# Swapping residues in a nanobody against a TlpA family reductase

The target is a TlpA family protein disulfide reductase from Actinomycetota: MHRRAIAVTTLVGCLLAACSSGKASPFFIRLSGRMPAVSGTTLLGESFGSADYTGKIVVVNFWNYDCPPCRQEQPVLQADWASLRSKGVSFVGVMFVGGVPAWPGDQAAARAYLQQFGVTYPVLVDDHSSIARSFAIQGIPTTVIADGNGQLRFRVLGRVRSGQLEQLINELG

The starting binder is a nanobody: DVQLQESGGGLVQAGGSLRLSCAASGSIHGLWSIGWWRQAPGKEREFVARIRTEGELELADSVKGRFTISIDSAENTLALQMNRLKPEDTAVYYCFAYSRRFYWGQGTQVTVSS

Computed backbone of the complex, before any changes:
């Protein structure tokens, strides 16, 4: 026990590795500050702006149709939308385009994606990535949650897992 | 970070050909999309061609039948073969790649004389 217990302390490192090295848990960070404005024309040609989310918890999902982990999370996002939309939660997708205008082929592929996955919440194209920059988004998928007072609360890095948005939103009380 | 470096630009007569190359500092096979955009003076960047994660090829209508995009896995480079060039193809050509983040090269000038 003595030598091995000391070598086991190790295990401090082992335990730290288990705790820190990333079992595939979704990561999120807590945010503060006022949510940047989100507005524009949806992929379906509808207007979207502050009237669609003022006073509501807002889920902003940054994605692209070319993104494999975005595809993996899409059924989860759609199910959460279906469950939460009657409970004062607004969803908006923001298509990440890398600082350039979306060309017509991007929009057509994005609409095909929405139809393929049965996405029913509003989705904007982020020409020149102005919305993504205002949220300091550096990679996708990323999901941001703001509370009903327009304050940023959480950022989920990587794909959203089943139950995660409900858990975070429940924390908002 | 992935760094991208273009080469192969230059001056060519209309009807001629050029081959652009883009070297990546990391494995191209880990990227979700890699391709080419171009920017003519006074205009916004416009899409030219790309290869998606599953090997799907997409080319802008203005270059279909004239341009070919390919990856050389051994050299870890992206190529754009440009045939039957027209003066309207004159632009700075940018290599573009993305996975979780977007990466841009510095660009290479292509000038097509009439």
């Amino acid at each position: 026990m003595h030598r091995r217990a000391i070598a086991v302390t190790t295990l401090v490192g082992c335990l730290l590795a288990a705790c820190s090295s990333g079992k595939a848990s979704p990561f999120f960070i807590r945010l503060s500050g006022r949510m940047p404005a989100v507005s524009g024309t949806t992929l379906l040609g509808e207007s979207f702006g502050s009237a669609d989310y003022t006073g509501k918890i807002v889920v902003v999902n940054f994605w692209n149709y070319d993104c494999p982990p975005c595809r993996q999370e899409q059924p989860v996002l759609q199910a959460d939308w279906a469950s939460l939309r009657s409970k004062g939660v607004s969803f908006v997708g923001v298509m990440f385009v890398g600082g350039v205008p979306a060309w017509p082929g991007d929009q057509a592929a994005a609409r095909a994606y929405l139809q393929q996955f049965g996405v029913t919440y509003p989705v904007l194209v982020d020409d020149h990535s102005s919305i993504a920059r205002s949220f300091a988004i550096q990679g996708i998928p990323t999901t941001v949650i703001a509370d009903g007072n327009g304050q940023l609360r959480f950022r989920v890095l990587g794909r959203v897992r089943s139950g995660q948005l409900e858990q975070l939103i429940n924390e908002l009380g | 970070d992935v760094q991208l470096q273009e080469s192969g630009g230059g001056l060519v007569q209309a009807g001629g050909s050029l081959r652009l190359s883009c070297a990546a500092s990391g494995s191209i096979h880990g990227l979700w999309s890699i391709g080419w955009w171009r920017q003519a003076p006074g205009k916004e960047r416009e899409f030219v061609a790309r290869i998606r994660t599953e090997g799907e090829l997409e080319l802008a209508d203005s270059v279909k039948g004239r341009f070919t995009i390919s990856i050389d896995s051994a050299e870890n480079t992206l190529a754009l073969q440009m045939n039957r060039l027209k003066p309207e193809d004159t632009a700075v050509y940018y290599c573009f790649a993305y996975s979780r983040r977007f990466y841009w090269g510095q660009g290479t000038q292509v000038t097509v004389s009439s």

The site is mostly loops, taking in the target's Asn64 to Pro69, Phe96 to Trp103 and Gln138 to Ile140, with negative charges at Asp66 and Asp106. Numbering runs sequentially along each chain, not by an antibody scheme. Every structure and binding effect here is computed rather than measured.

## Glu54Asp and Tyr98Leu

Can aspartate in place of Glu54, with leucine in place of Tyr98, be regarded as beneficial? Yes, predicted binding improves greatly, and both swaps carry forward. In CDR3, leucine gives up tyrosine's hydrogen bond to target Asn64 but still rests against Asn64 and Asp66. The binder's Ser33 and Thr53 now reach Asp66 too, so leucine may allow closer seating. Position 54 in CDR2 makes no lasting contact either way, and its share is unknown.

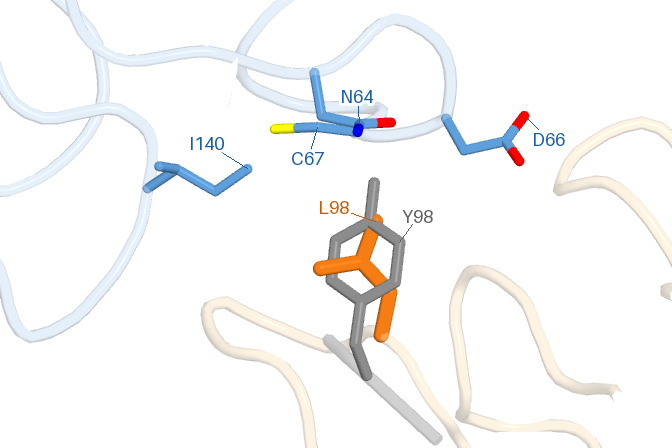
Leucine (orange) in place of Tyr98 (gray), beside target Asn64 and Asp66 (blue). Here and below, any dashes link polar atoms that lie close in one sampled model; the text counts only contacts that most of the models share.

## Arg50Asp and Thr53Ser

Does aspartate in place of Arg50, with serine in place of Thr53, compromise binding? Yes, severely in the prediction, which yields no reliable pose. In CDR2, Arg50 normally hydrogen-bonds to target Tyr65 and pairs with Asp106, while Thr53 holds target Asp66. Reversing the charge probably turns attraction into repulsion, though either swap could contribute.

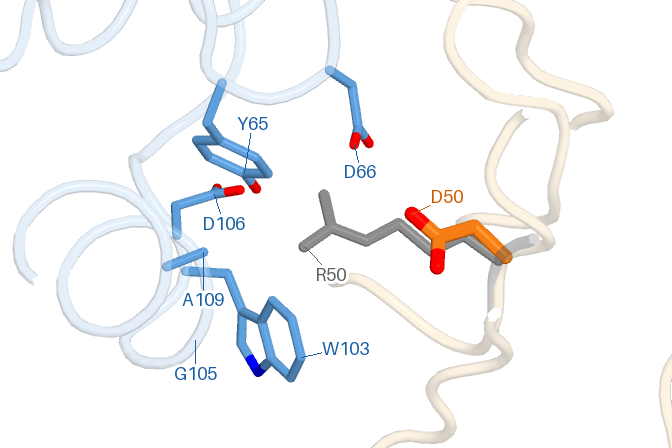
Aspartate in place of Arg50, overlaid on the earlier pose near target Tyr65 and Asp106.

## Ile34Val and Leu57Ile

What is the net effect of valine in place of Ile34 and isoleucine in place of Leu57? A predicted gain, making this mutant the best design so far. Neither position, in CDR1 and CDR2 respectively, steadily touches the target before or after, so contacts do not explain it.

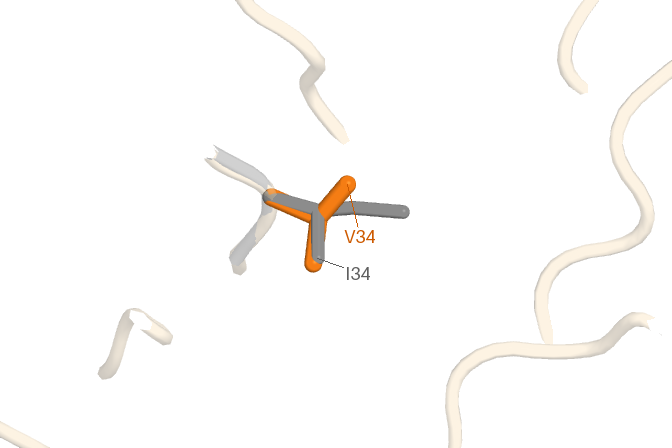
Valine in place of Ile34, with no target residue close enough to draw.

## Leu98Arg and Arg101Glu

Is arginine in place of Leu98, with glutamate in place of Arg101, favourable or unfavourable? Strongly unfavourable for predicted binding. Arg98 still meets target Asn64 but leaves Asp66, as does the binder's Ser33. Glu101 only grazes target Gln138 and Gly139, and its side chain cannot donate arginine's hydrogen bond to the Gln138 backbone.

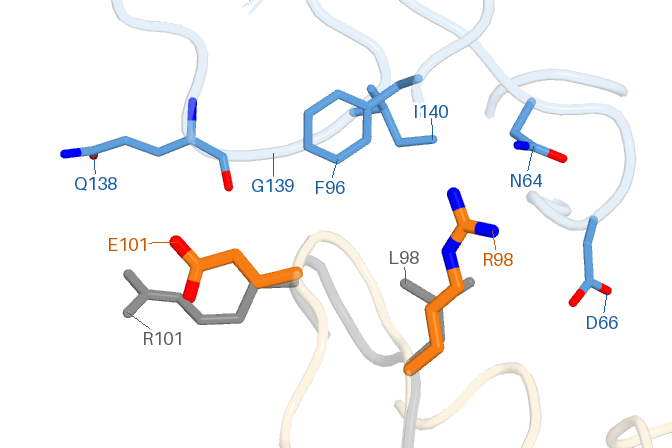
Arginine in place of Leu98 and glutamate in place of Arg101 near target Asp66 and Gln138, with the old binder overlaid on the new pose.

## Trp32Thr and Arg101His

Would threonine in place of Trp32, with histidine in place of Arg101, disrupt binding? Yes, modelled binding suffers badly, and the binder's placement becomes uncertain. Trp32 in CDR1 covers target Cys67, Pro68, Pro69 and Ile140, a nonpolar patch that threonine is probably too small to span. Arg101's bond to target Gln138 may also be missed.

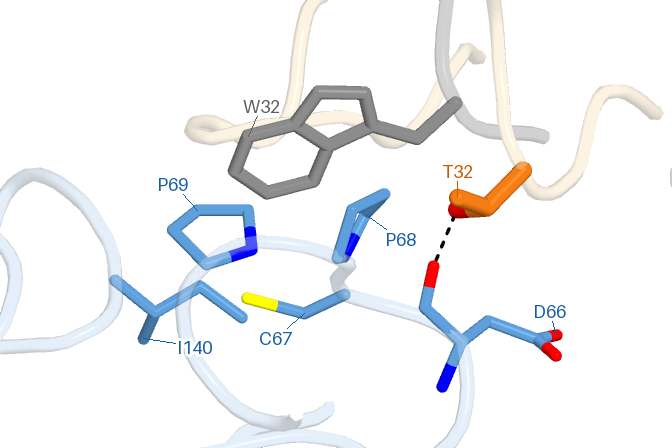
Threonine in place of Trp32, beside target Cys67, Pro68, Pro69 and Ile140.

## Glu58Asp and Ser99Tyr

Can aspartate in place of Glu58, with tyrosine in place of Ser99, be counted as beneficial? Yes, predicted binding improves, and both swaps are kept. Position 58 in CDR2 loses a faint touch on target Trp103, and position 99 in CDR3 has no steady contact either way. The binder's Arg101 newly leans on target Phe96, perhaps through a small adjustment of CDR3.

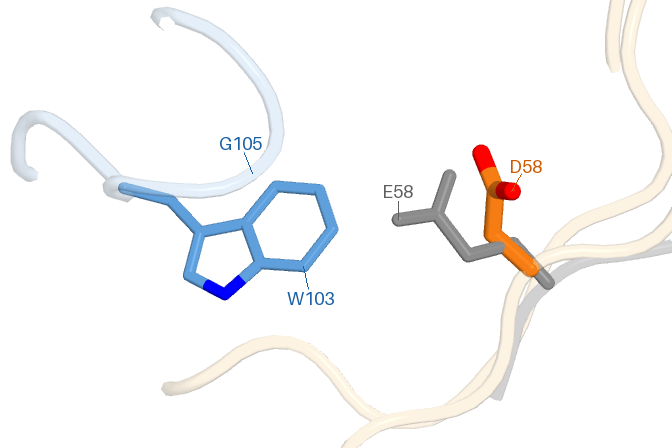
Aspartate in place of Glu58, near target Trp103 and Gly105.

## Trp32Leu and Arg52His

Does leucine in place of Trp32, with histidine in place of Arg52, compromise binding? Yes, the predicted loss is large, with no dependable pose. Arg52 in CDR2 ordinarily lies against target Tyr65 and forms a salt bridge with Asp66. Mostly uncharged histidine is unlikely to keep that bridge, and leucine offers the target's prolines less surface than tryptophan.

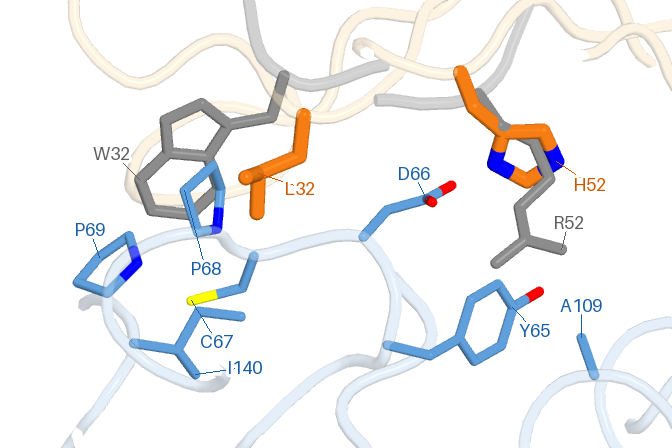
Leucine in place of Trp32 and histidine in place of Arg52, overlaid on the earlier pose near target Asp66 and Pro68.

## Arg52Met and Phe102Asn

What is the net effect of methionine in place of Arg52 and asparagine in place of Phe102? A large loss in computed binding. Methionine touches target Asp66 without a salt bridge. In CDR3, asparagine hydrogen-bonds to the backbone of target Val97 and Gly98 but gives up the ring's packing against Phe96 and Val97. The binder's Trp104 also loses its bond to Gly98.

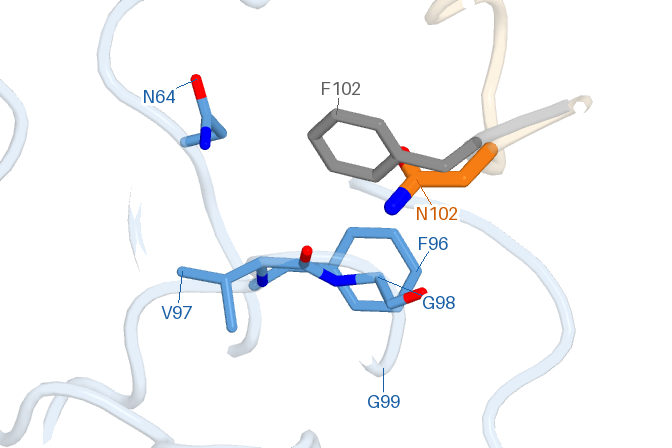
Asparagine in place of Phe102, beside target Phe96, Val97 and Gly98.

## Leu31Phe and Phe102Tyr

Is phenylalanine in place of Leu31, with tyrosine in place of Phe102, favourable or unfavourable? Neither; the prediction looks neutral, and the mutant is not kept. Position 31 in CDR1 remains without steady contact. Tyrosine preserves the packing on target Phe96, Val97 and Gly98 and adds a hydrogen bond to Asn64, while some contact with Asp66 is lost.

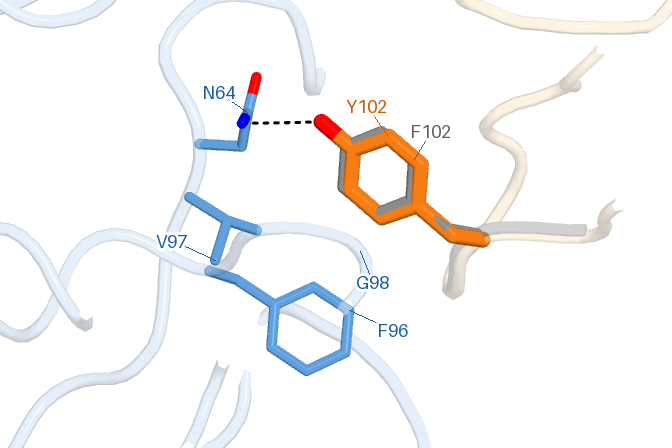
Tyrosine in place of Phe102, beside target Asn64 and Phe96.

## Arg100Ile and Phe102Tyr

Would isoleucine in place of Arg100, with tyrosine in place of Phe102, disrupt binding? No, predicted binding looks undisturbed, though neither swap is adopted. Position 100 in CDR3 hydrogen-bonds to target Ile140 backbone to backbone, which isoleucine also does. Tyrosine again keeps the aromatic packing.

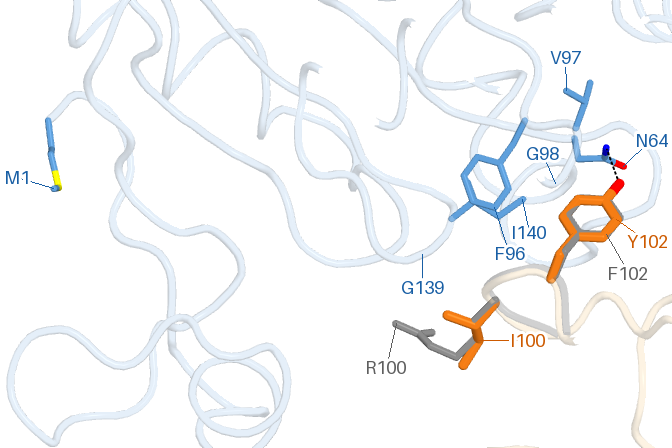
Isoleucine in place of Arg100 and tyrosine in place of Phe102, near target Ile140 and Phe96.

## Trp32Val and Leu98Arg

Can valine in place of Trp32, with arginine in place of Leu98, be regarded as beneficial? No, it is predicted to be highly detrimental, and no trustworthy pose emerges. Valine probably leaves much of the target's proline patch uncovered, while arginine may be too long for leucine's spot against target Asn64 and Asp66.

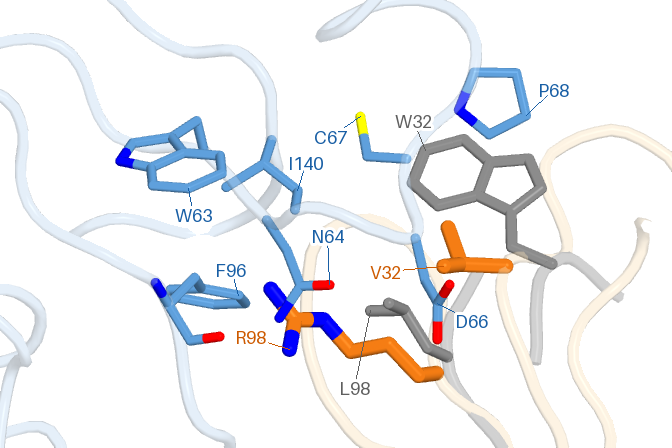
Valine in place of Trp32 and arginine in place of Leu98, overlaid on the earlier pose near target Asp66 and Pro68.

## Ser33Thr and Leu98Ile

Does threonine in place of Ser33, with isoleucine in place of Leu98, compromise binding? Yes, modelled binding falls sharply. Threonine in CDR1 keeps the hydrogen bond to target Asp66 but not the packing, and isoleucine loses steady contact with Asn64 and Asp66. Both newcomers branch next to the backbone, which may fit poorly here.

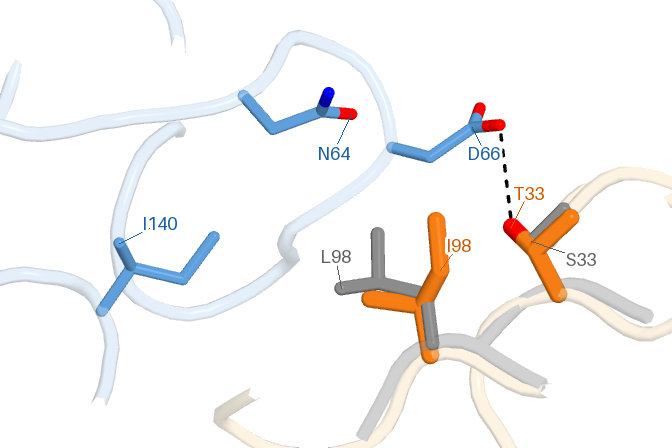
Threonine in place of Ser33 and isoleucine in place of Leu98, near target Asn64 and Asp66.

## Trp32Phe and Phe102Ser

What is the net effect of phenylalanine in place of Trp32 and serine in place of Phe102? A large predicted loss. The smaller ring at 32 still covers target Cys67, Pro68 and Pro69 but misses Ile140. Serine bonds to the backbone of target Gly98 yet loses Val97. Reduced nonpolar coverage at both patches is a likely cause.

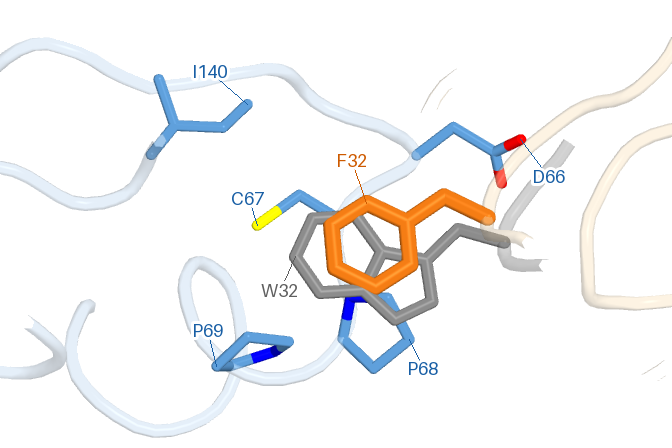
Phenylalanine in place of Trp32, near target Pro68, Pro69 and Ile140.

## Arg100Gly and Phe102Tyr

Is glycine in place of Arg100, with tyrosine in place of Phe102, favourable or unfavourable? Neither in the computation, so the best design so far stands. Tyrosine retains the ring contacts, and even glycine keeps the backbone bond to target Ile140, suggesting that Arg100's side chain adds little.

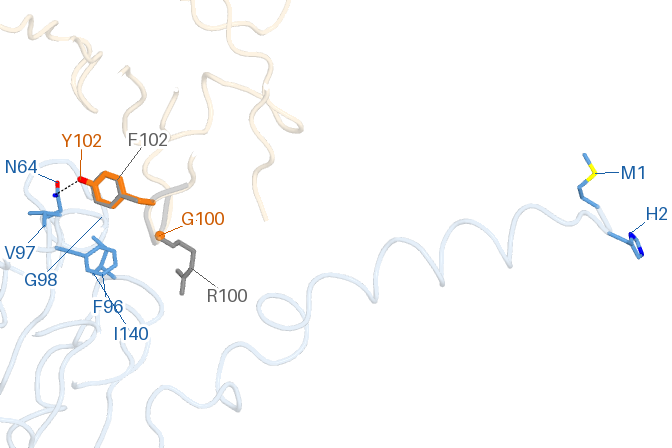
Glycine in place of Arg100 and tyrosine in place of Phe102, near target Ile140 and Phe96.

## Arg52Ser and Arg101Asp

Would serine in place of Arg52, with aspartate in place of Arg101, disrupt binding? Yes, binding is predicted to weaken. Aspartate keeps the contacts with target Phe96 and Gln138, but serine only brushes Asp66 and loses the salt bridge. The binder's Arg50 now pairs with Asp66, which may soften the loss.

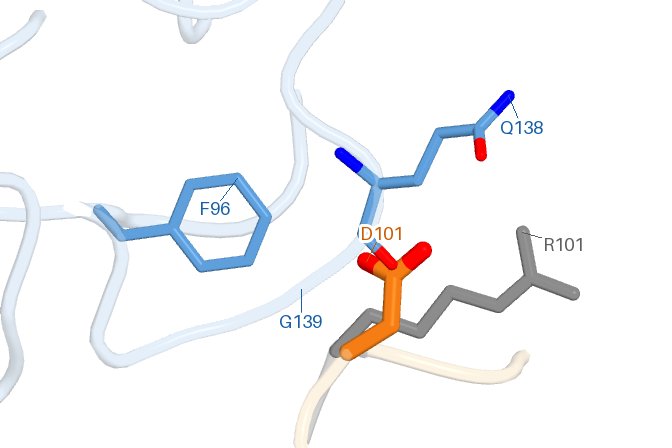
Aspartate in place of Arg101, beside target Phe96 and Gln138.

## Arg52Phe and Leu98Tyr

Can phenylalanine in place of Arg52, with tyrosine in place of Leu98, be considered beneficial? No, it is very detrimental to predicted binding. Both rings touch target Asp66, but the salt bridge goes and the binder shifts. Its Trp32 leaves target Ile140, and its Ser33 and Thr53 lose contacts with Asp66, suggesting crowding.

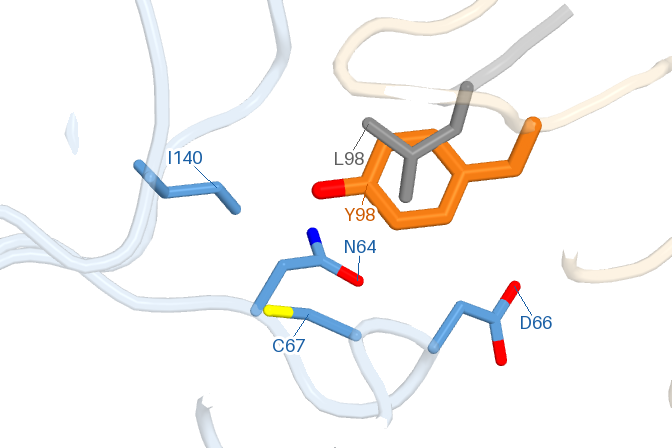
Tyrosine in place of Leu98, near target Asn64 and Asp66.

## His29Ser and Phe102Tyr

Does serine in place of His29, with tyrosine in place of Phe102, compromise binding? No, predicted binding is intact, though the mutant is not carried forward. Position 29 in CDR1 has no lasting contact either way. Tyrosine packs as phenylalanine does, this time without bonding to target Asn64, so that bond appears dispensable.

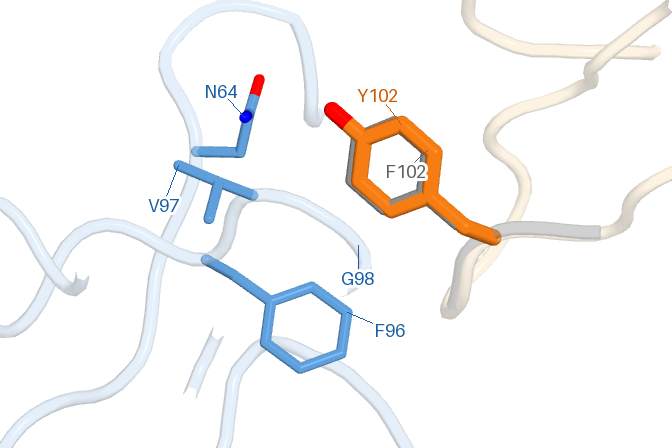
Tyrosine in place of Phe102, beside target Phe96, Val97 and Gly98.

## Leu98Tyr and Arg100Lys

What is the net effect of tyrosine in place of Leu98 and lysine in place of Arg100? A large loss in predicted binding. Both positions keep their contacts, but binder Ser33 stops packing against target Asp66, and framework Glu44 loses target Pro101 and His128. Since position 100 tolerates other swaps, tyrosine's bulk is the likelier cause.

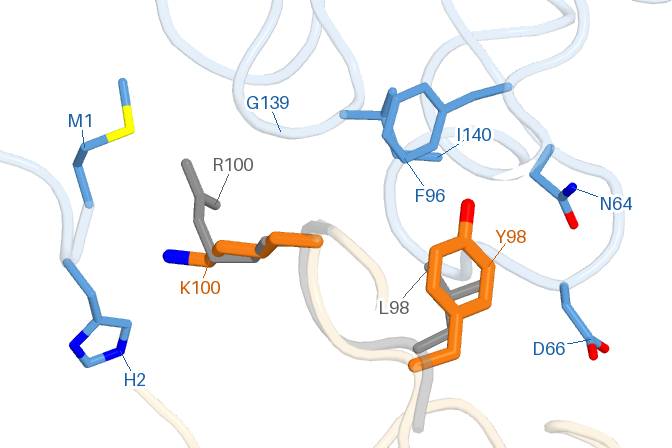
Tyrosine in place of Leu98 and lysine in place of Arg100, near target Asn64, Asp66 and Ile140.

## What this target wants from a binder

The best design overall, predicted to bind far better than the start, carries Val34, Asp54, Ile57, Asp58, Leu98 and Tyr99: DVQLQESGGGLVQAGGSLRLSCAASGSIHGLWSVGWWRQAPGKEREFVARIRTDGEIDLADSVKGRFTISIDSAENTLALQMNRLKPEDTAVYYCFALYRRFYWGQGTQVTVSS

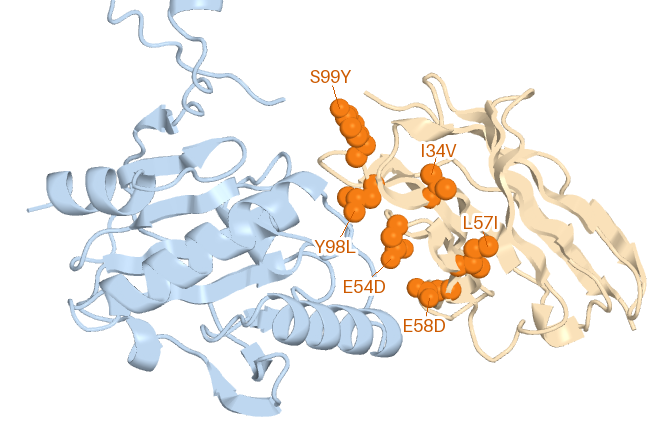
The final complex, with the target pale blue, the binder pale orange and changed side chains as orange spheres.

Because the swaps come in pairs, each position's role is an inference. The predictions favour positive charge at binder positions 50 and 52, facing target Asp106 and Asp66, and a close fit around Asp66 from the binder's Ser33, Thr53 and Leu98. They also favour tryptophan at 32 over the target's prolines and Ile140, and phenylalanine or tyrosine at 102 against target Phe96 to Gly98. Framework Trp37, Glu44, Phe47 and Trp104 hold the target's Gly98 to Trp103 loop.

Binder position 100 seems to need only its backbone, while arginine remains the safest choice at 101. The predictions argue against shrinking the aromatics at 32 and 102, removing the CDR2 arginines, or putting a bulkier or differently branched side chain at 98.